# Side-chain swaps in a minibinder against a CBM6 domain-containing protein

A lone strand-borne tryptophan marks the site studied here, a patch of strands and loops on a CBM6 domain-containing protein from Actinomycetes. Its partner was a 79-residue minibinder. All structures and binding effects described below came from computation, and none was measured.

Target sequence: MINHTPANGGKTVGNIENGDWISFTPYVLGNAKNFTARVSSAGAGGTLEIRSGSPTGRLLGTVTVPVTGDWETFQDVKTTLTKPPTGTTTLSLVFKGGAGALFDVDDFTIGTG

Starting binder: MKIINKTKKKEVEYLLMMKHSSGISVLLEFDDVDDLDDVDKDDYELEYNGVKYRAYRKIPVAYKNSSNSYFVRLDFKKI

Here is the predicted structure of the unmutated complex.
Amino acid sequence: MINHTPANGGKTVGNIENGDWISFTPYVLGNAKNFTARVSSAGAGGTLEIRSGSPTGRLLGTVTVPVTGDWETFQDVKTTLTKPPTGTTTLSLVFKGGAGALFDVDDFTIGTG
Amino acid sequence: MKIINKTKKKEVEYLLMMKHSSGISVLLEFDDVDDLDDVDKDDYELEYNGVKYRAYRKIPVAYKNSSNSYFVRLDFKKI
């Protein structure tokens, strides 16, 4: 767990390593078109997969998380979502990358435009 | 953003803010499952960018992580 409080005032999802995941059920994507995450990395960086149904479910999108050089230097990464379900689903975030700490996530936003 | 437990009159740390068209959801982290079980959604409010929200739903979270923490989700809607 890594504490960081810049824009949001809380913690970040830290200590993320390859193969970790988190799922949110129920989650309403509605007319979602894009996914934006606020991220940082002084580690390996990596990718964040956005999936529906389960951590192995249908891939809606992928964002690449760059090494920002400092765990407190945040950047937004964004992708469009491919055919997201319009009703209630499970939203799963799956973390992939090299060895060791990958990146932190401060927040994410599901947008319609 | 600040989350306040109104009954205990104290600010609450959160792990993740999730913004979407229907509101804000947050992830809370605890070291002790009993503290997670004691969460009562009716105790929680948040303020983001000058707008106040109240919690209306407490939801368990499924995850795979490298820590010994327990997580719960609270869903908030605009007051």

Each variant was compared with the parent sequence, meaning the best design up to that point.

## K19Q+L27Y+R73H

Binder K19 formed a salt bridge with target D107, lay against T109 and shared backbone hydrogen bonds with F108 and I110. Binder L27 touched target I22, and binder R73 hydrogen-bonded to the backbone of target P26.

When these swaps were introduced, the predicted complex was far weaker, and no reliable pose emerged. Removing two positive side chains with polar partners may have contributed, but no swap could be singled out.

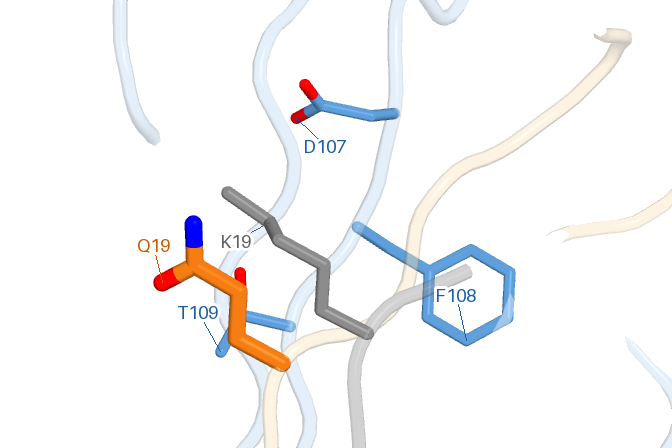
Binder K19Q near target D107, F108 and T109, with the old side chain gray, the new one orange and target residues blue. Here and below, any dashes link polar atoms that lie close in one sampled model; some don't hold up in repeat predictions, and the text doesn't count them.

## M17E+S67A+R73Y

Binder M17 rested on target N8 and D107, with a backbone hydrogen bond to F108. Binder S67 grazed target N15, and binder R73 held the target's P26 backbone.

Given these swaps, the binder was expected to bind far worse, and its placement was uncertain. A carboxylate beside target D107 and the loss of the arginine were both plausible causes.

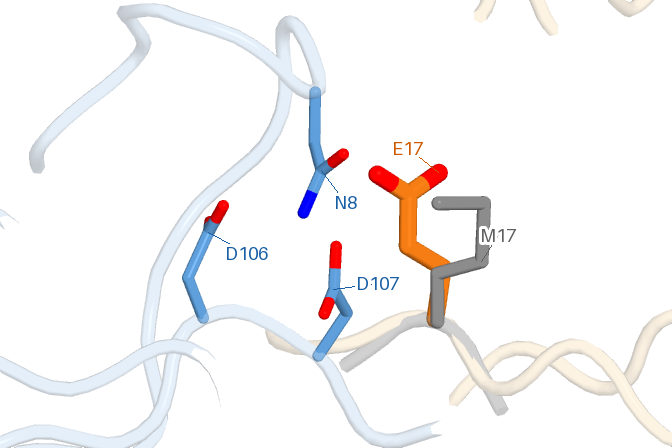
Binder M17E, laid onto the earlier design's pose, with target N8, D106 and D107.

## K19Y+Y63W+R73E

Binder K19 paired with target D107, binder Y63 leaned on target I22, and binder R73 reached the target's P26 backbone.

Per the model, the combination probably impaired recognition. No dependable pose was available to explain why, although neither tyrosine nor glutamate could replace a positive charge.

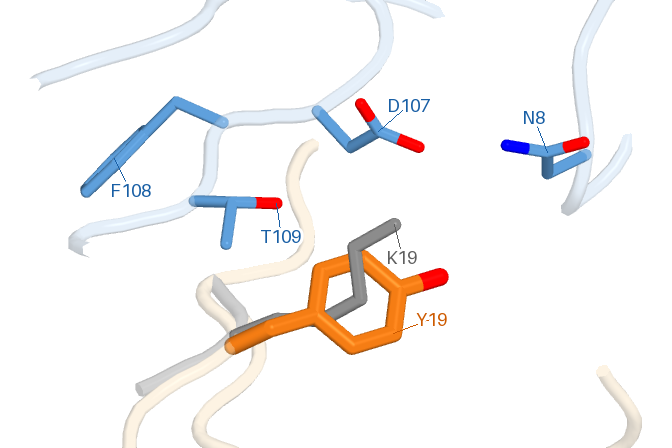
Binder K19Y with target N8, D107, F108 and T109.

## E13D+M17P+I59H

Binder E13 touched target K11, binder M17 lay against target N8 and D107, and binder I59 met target P26.

With these swaps, the modelled interaction was reinforced, and the variant became the parent sequence. Binder D13 gained a salt bridge to target K11, and binder H59 stayed on target P26. Binder P17 left target N8 but kept the D107 contact and F108 backbone bond. Elsewhere, binder L27, E29 and S66 lost their respective links to target I22, K11 and D20. Proline may have stiffened the loop leading into the binder's strand, though the credit could not be divided.

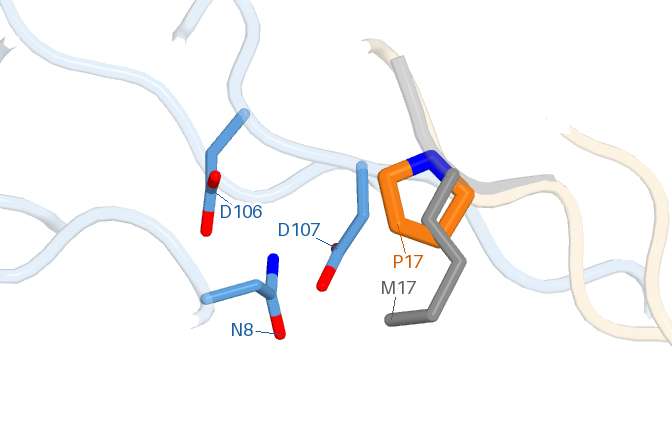
Binder M17P with target N8, D106 and D107.

## K19R

Binder K19 bridged to target D107 while its backbone paired with target F108 and I110.

The predicted effect of K19R was reduced engagement. Arginine preserved these contacts and added a hydrogen bond to target N8, so the contacts did not explain the decline. Positive charge alone was apparently insufficient.

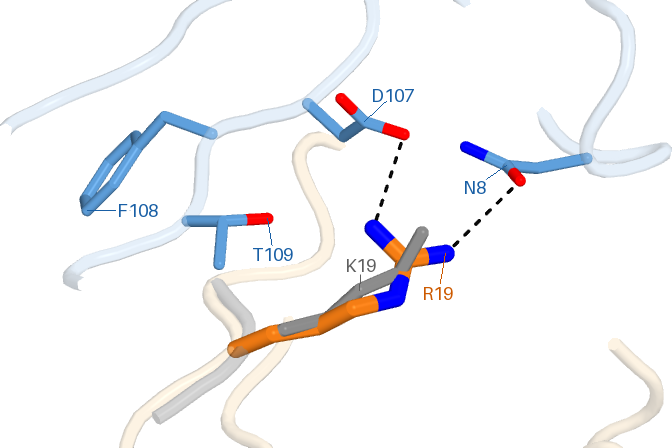
Binder K19R with target N8, D107, F108 and T109.

## P17M+A62E+R73A

Binder P17 touched target D107, and binder A62 sat against target W21 with a backbone bond to S23. Binder R73 lay on target F24 and bonded to the P26 backbone.

The resulting complex was predicted to be much weaker. Binder M17 and E62 kept their predecessors' contacts, and binder L27 regained target I22, but binder A73 had no lasting partner. Truncating the arginine was therefore a suspect, though not isolated here.

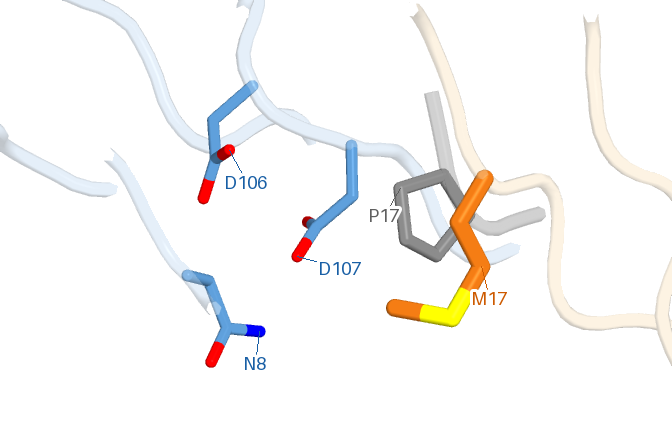
Binder P17M with target N8, D106 and D107.

## N65K

Binder N65, in a loop, only brushed target D20.

Given N65K, the binder was expected to bind worse. The lysine touched target D20 and hydrogen-bonded to the G14 and N15 backbone, and binder K19 gained a bond to target N8. However, binder D13 lost its salt bridge to target K11, which may have outweighed these additions.

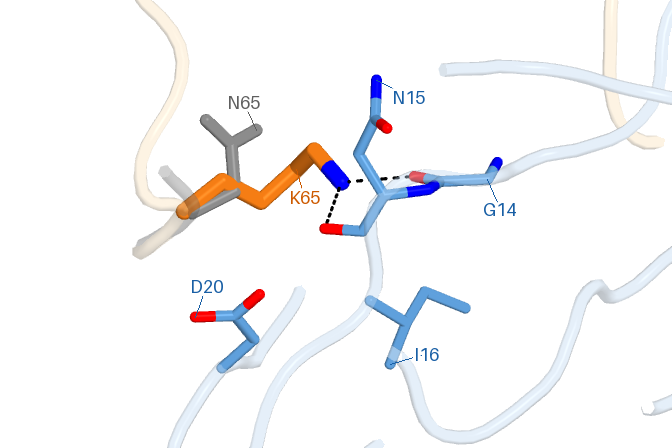
Binder N65K with target G14, N15, I16 and D20.

## Y63D

Binder Y63 rested against target I22.

The model indicated that Y63D probably impaired recognition. Aspartate still touched target I22, while binder S66 gained contacts with target E17 and D20, and binder K19 with target N8. A short carboxylate may have been a poor neighbour for isoleucine on a surface with acidic residues nearby.

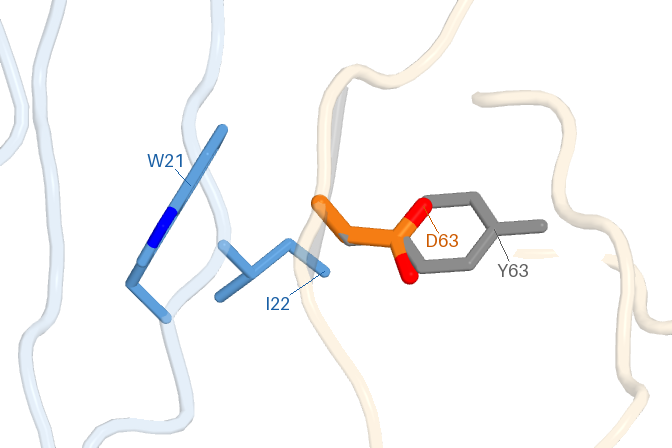
Binder Y63D with target W21 and I22.

## L16F+P60L+R73E

Binder L16 nestled among target V13, V105, D107 and F108. Binder P60 skimmed target T25, and binder R73 contacted target F24 and P26.

These swaps severely undermined the computed interaction. Binder F16 kept target V105 and F108 but traded V13 and D107 for I16, I22 and F95. Binder L60 had no steady contact, and binder E73 stayed on target F24 but bonded to T25 instead of P26. Either the bulkier ring or the charge reversal could have disturbed the fit.

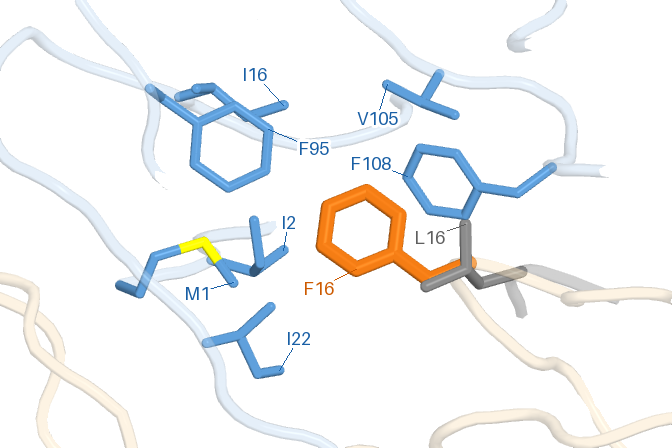
Binder L16F with target M1, I2, I16, I22, F95, V105 and F108.

## K19E

Binder K19 supplied the positive partner for target D107.

Predicted engagement fell sharply with K19E, and the binder could not be placed with confidence. Reversing the charge probably turned attraction into repulsion, right beside the backbone pairing with target F108 and I110.

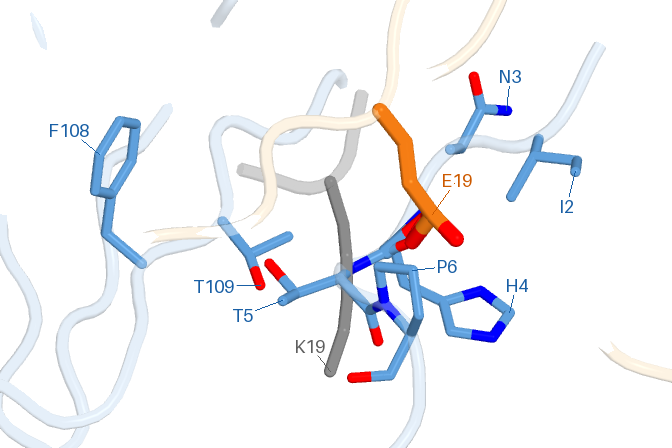
Binder K19E with target I2, N3, H4, T5, P6, F108 and T109.

## L16E

Binder L16 occupied the largely hydrophobic patch formed by target V13, V105 and F108, next to D107.

When L16E was introduced, the modelled complex was far weaker and lacked a trustworthy pose. Burying a carboxylate among nonpolar groups, close to another acid, was probably too costly.

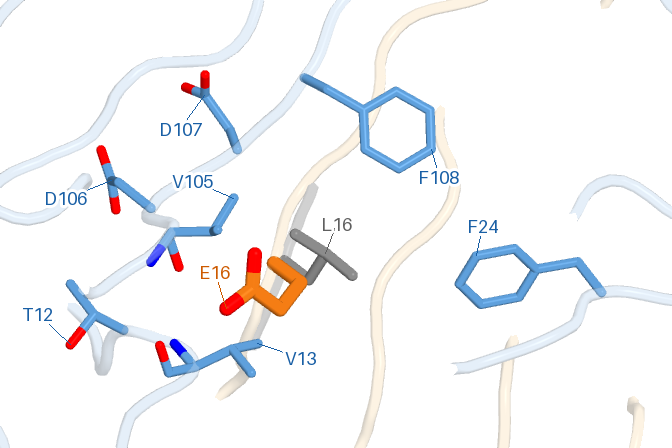
Binder L16E, laid onto the earlier design's pose, with target T12, V13, F24 and V105 through F108.

## P17A+K64N+S66N

Binder P17 touched target D107 and bonded to the F108 backbone. Binder K64 lay along target W21, sharing a backbone hydrogen bond, and binder S66 grazed target N15, E17 and D20.

This variant was expected to bind much worse. It adopted a different pose, with binder A17 now at target W21 and S23, and neither new asparagine held a contact. The swaps may together have destabilized the original strand pairing.

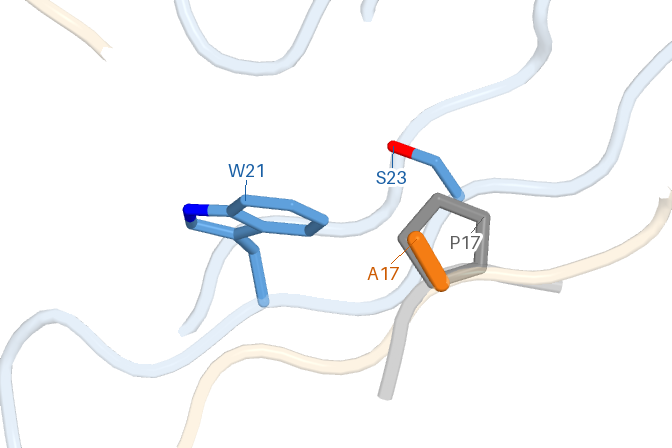
Binder P17A, with the old binder laid onto the new pose, beside target W21 and S23.

## K64P+N65I+R73Q

Binder K64 paired with the backbone of target W21, binder N65 brushed target D20, and binder R73 contacted target F24 and P26.

Per the model, recognition was probably greatly impaired. Binder P64, lacking an amide hydrogen, still touched target W21 but lost the backbone bond. Binder I65 made no stable contact, and binder Q73 kept target F24 while shifting its hydrogen bond to the T25 backbone. Both altered bonds could have mattered.

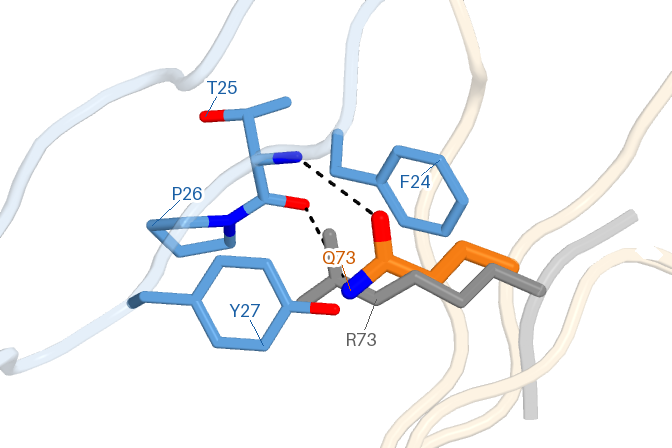
Binder R73Q with target F24, T25, P26 and Y27.

## S66T

Binder S66 made only glancing contact with target N15, E17 and D20.

S66T reinforced the predicted interaction and was carried into the parent sequence. Threonine merely grazed target N15, but neighbouring binder N65 settled against target D20. The branched side chain may have helped indirectly by shaping the loop.

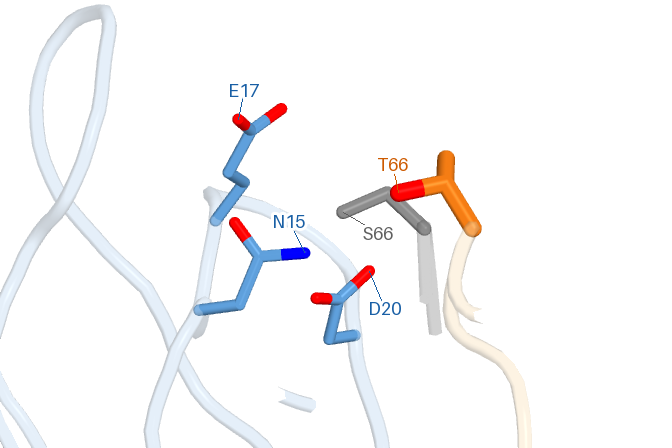
Binder S66T with target N15, E17 and D20.

## R73A

Binder R73 lay on target F24 and donated a hydrogen bond to the P26 backbone.

The computed effect of R73A alone was greatly reduced engagement. Alanine kept neither contact, and binder L16 lost target D107. Binder R57 took up a bond to the target's P26 backbone and binder M18 reached target L91 and I110, without compensating. Arginine's combination of length and hydrogen-bond donors seemed important, consistent with every earlier replacement here.

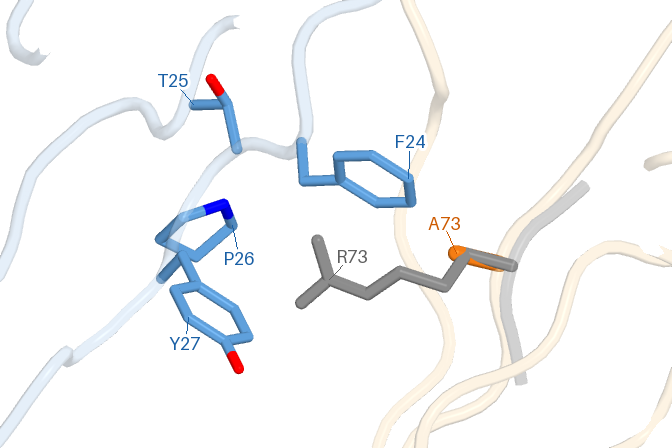
Binder R73A with target F24, T25, P26 and Y27.

## Y63F

Binder Y63 lay against target I22.

With Y63F, the predicted complex was weaker. Phenylalanine kept the same contact, leaving the decline unexplained, although the lost hydroxyl hinted that this position favored a polar tip.

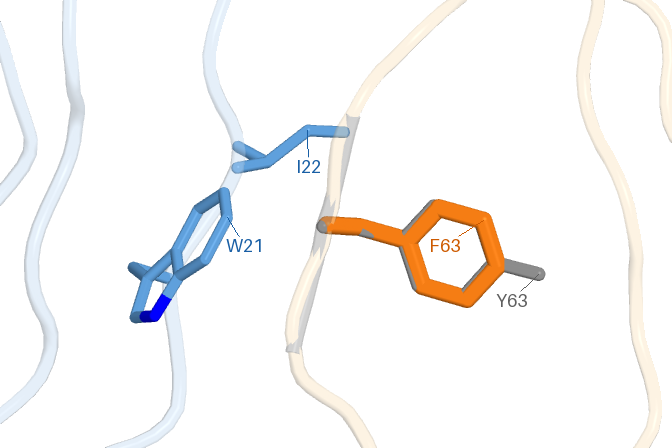
Binder Y63F with target W21 and I22.

## L16V

Binder L16 contacted target V13, F24, V105, D107 and F108.

Given L16V, the binder was expected to bind far worse. Valine reached only target V13 and F108, and binder M1 lost its backbone bond to target N8. Valine was probably too short to fill the patch, so hydrophobicity alone did not suffice.

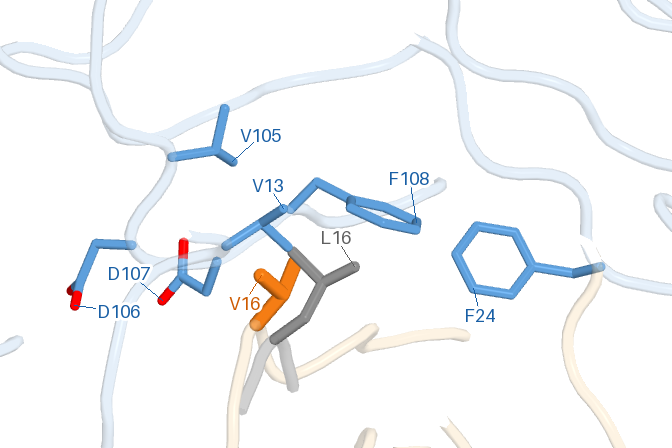
Binder L16V with target V13, F24 and V105 through F108.

## Y63R

Binder Y63 had target I22 as its partner.

Per the model, Y63R probably enhanced recognition, and the swap was retained. Arginine stayed on target I22, which binder F71 now also touched. Farther away, contacts of binder Y14 and L15 shifted, and binder M1 lost its bond to target N8. A long stem with a positive, polar tip may have suited this spot better than aspartate or either ring, though no new salt bridge appeared.

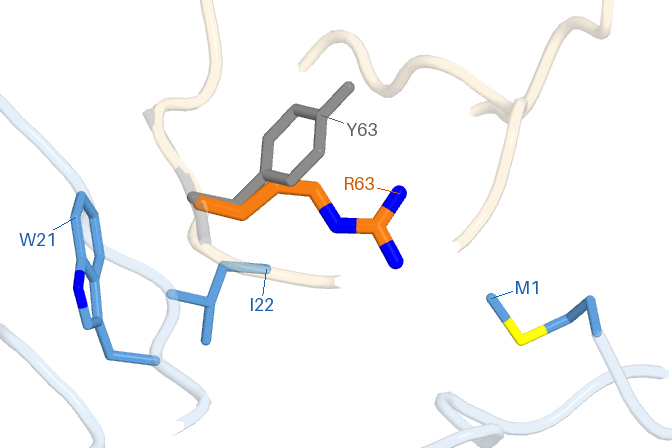
Binder Y63R with target M1, W21 and I22.

## E13D+M17P+I59H+S66T+Y63R

The best design overall carried these five swaps. It had a confidently modelled interface and was predicted to bind far better than the starting binder.

Final binder: MKIINKTKKKEVDYLLPMKHSSGISVLLEFDDVDDLDDVDKDDYELEYNGVKYRAYRKHPVARKNTSNSYFVRLDFKKI

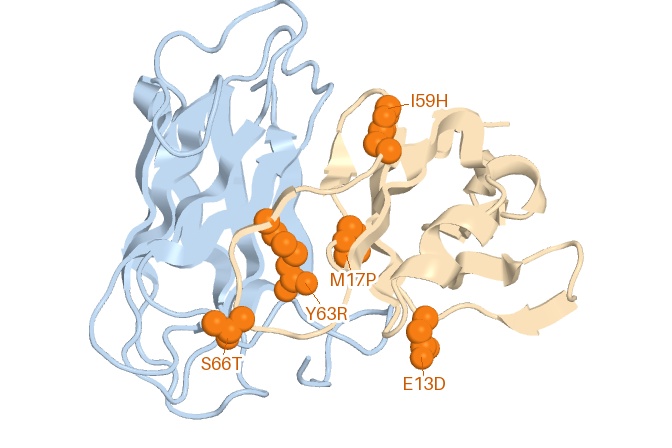
The final complex, with the target pale blue, the binder pale orange and side chains differing from the start as orange spheres.

## What the predictions favor

The modelled interface rested on backbone pairing along two target strands: binder P17 and K19 with target F108 and I110, and binder A62 and K64 with target S23 and W21. Three binder side chains stood out. Position 16 favored leucine, nonpolar and long enough to span target V13, V105 and F108. Position 19 favored lysine opposite target D107, even over arginine. Position 73 favored arginine, lying on target F24 and reaching the P26 backbone.

Around this core, the predictions favored binder R63 against target I22 and threonine at binder position 66. Binder D13, P17 and H59 were supported only as a set.

The predictions argued against acids at binder positions 16, 19 and 63, shorter side chains at 16 and 73, lysine at 65 and, less certainly, proline at 64. Extra contacts were no guarantee of stronger predicted binding.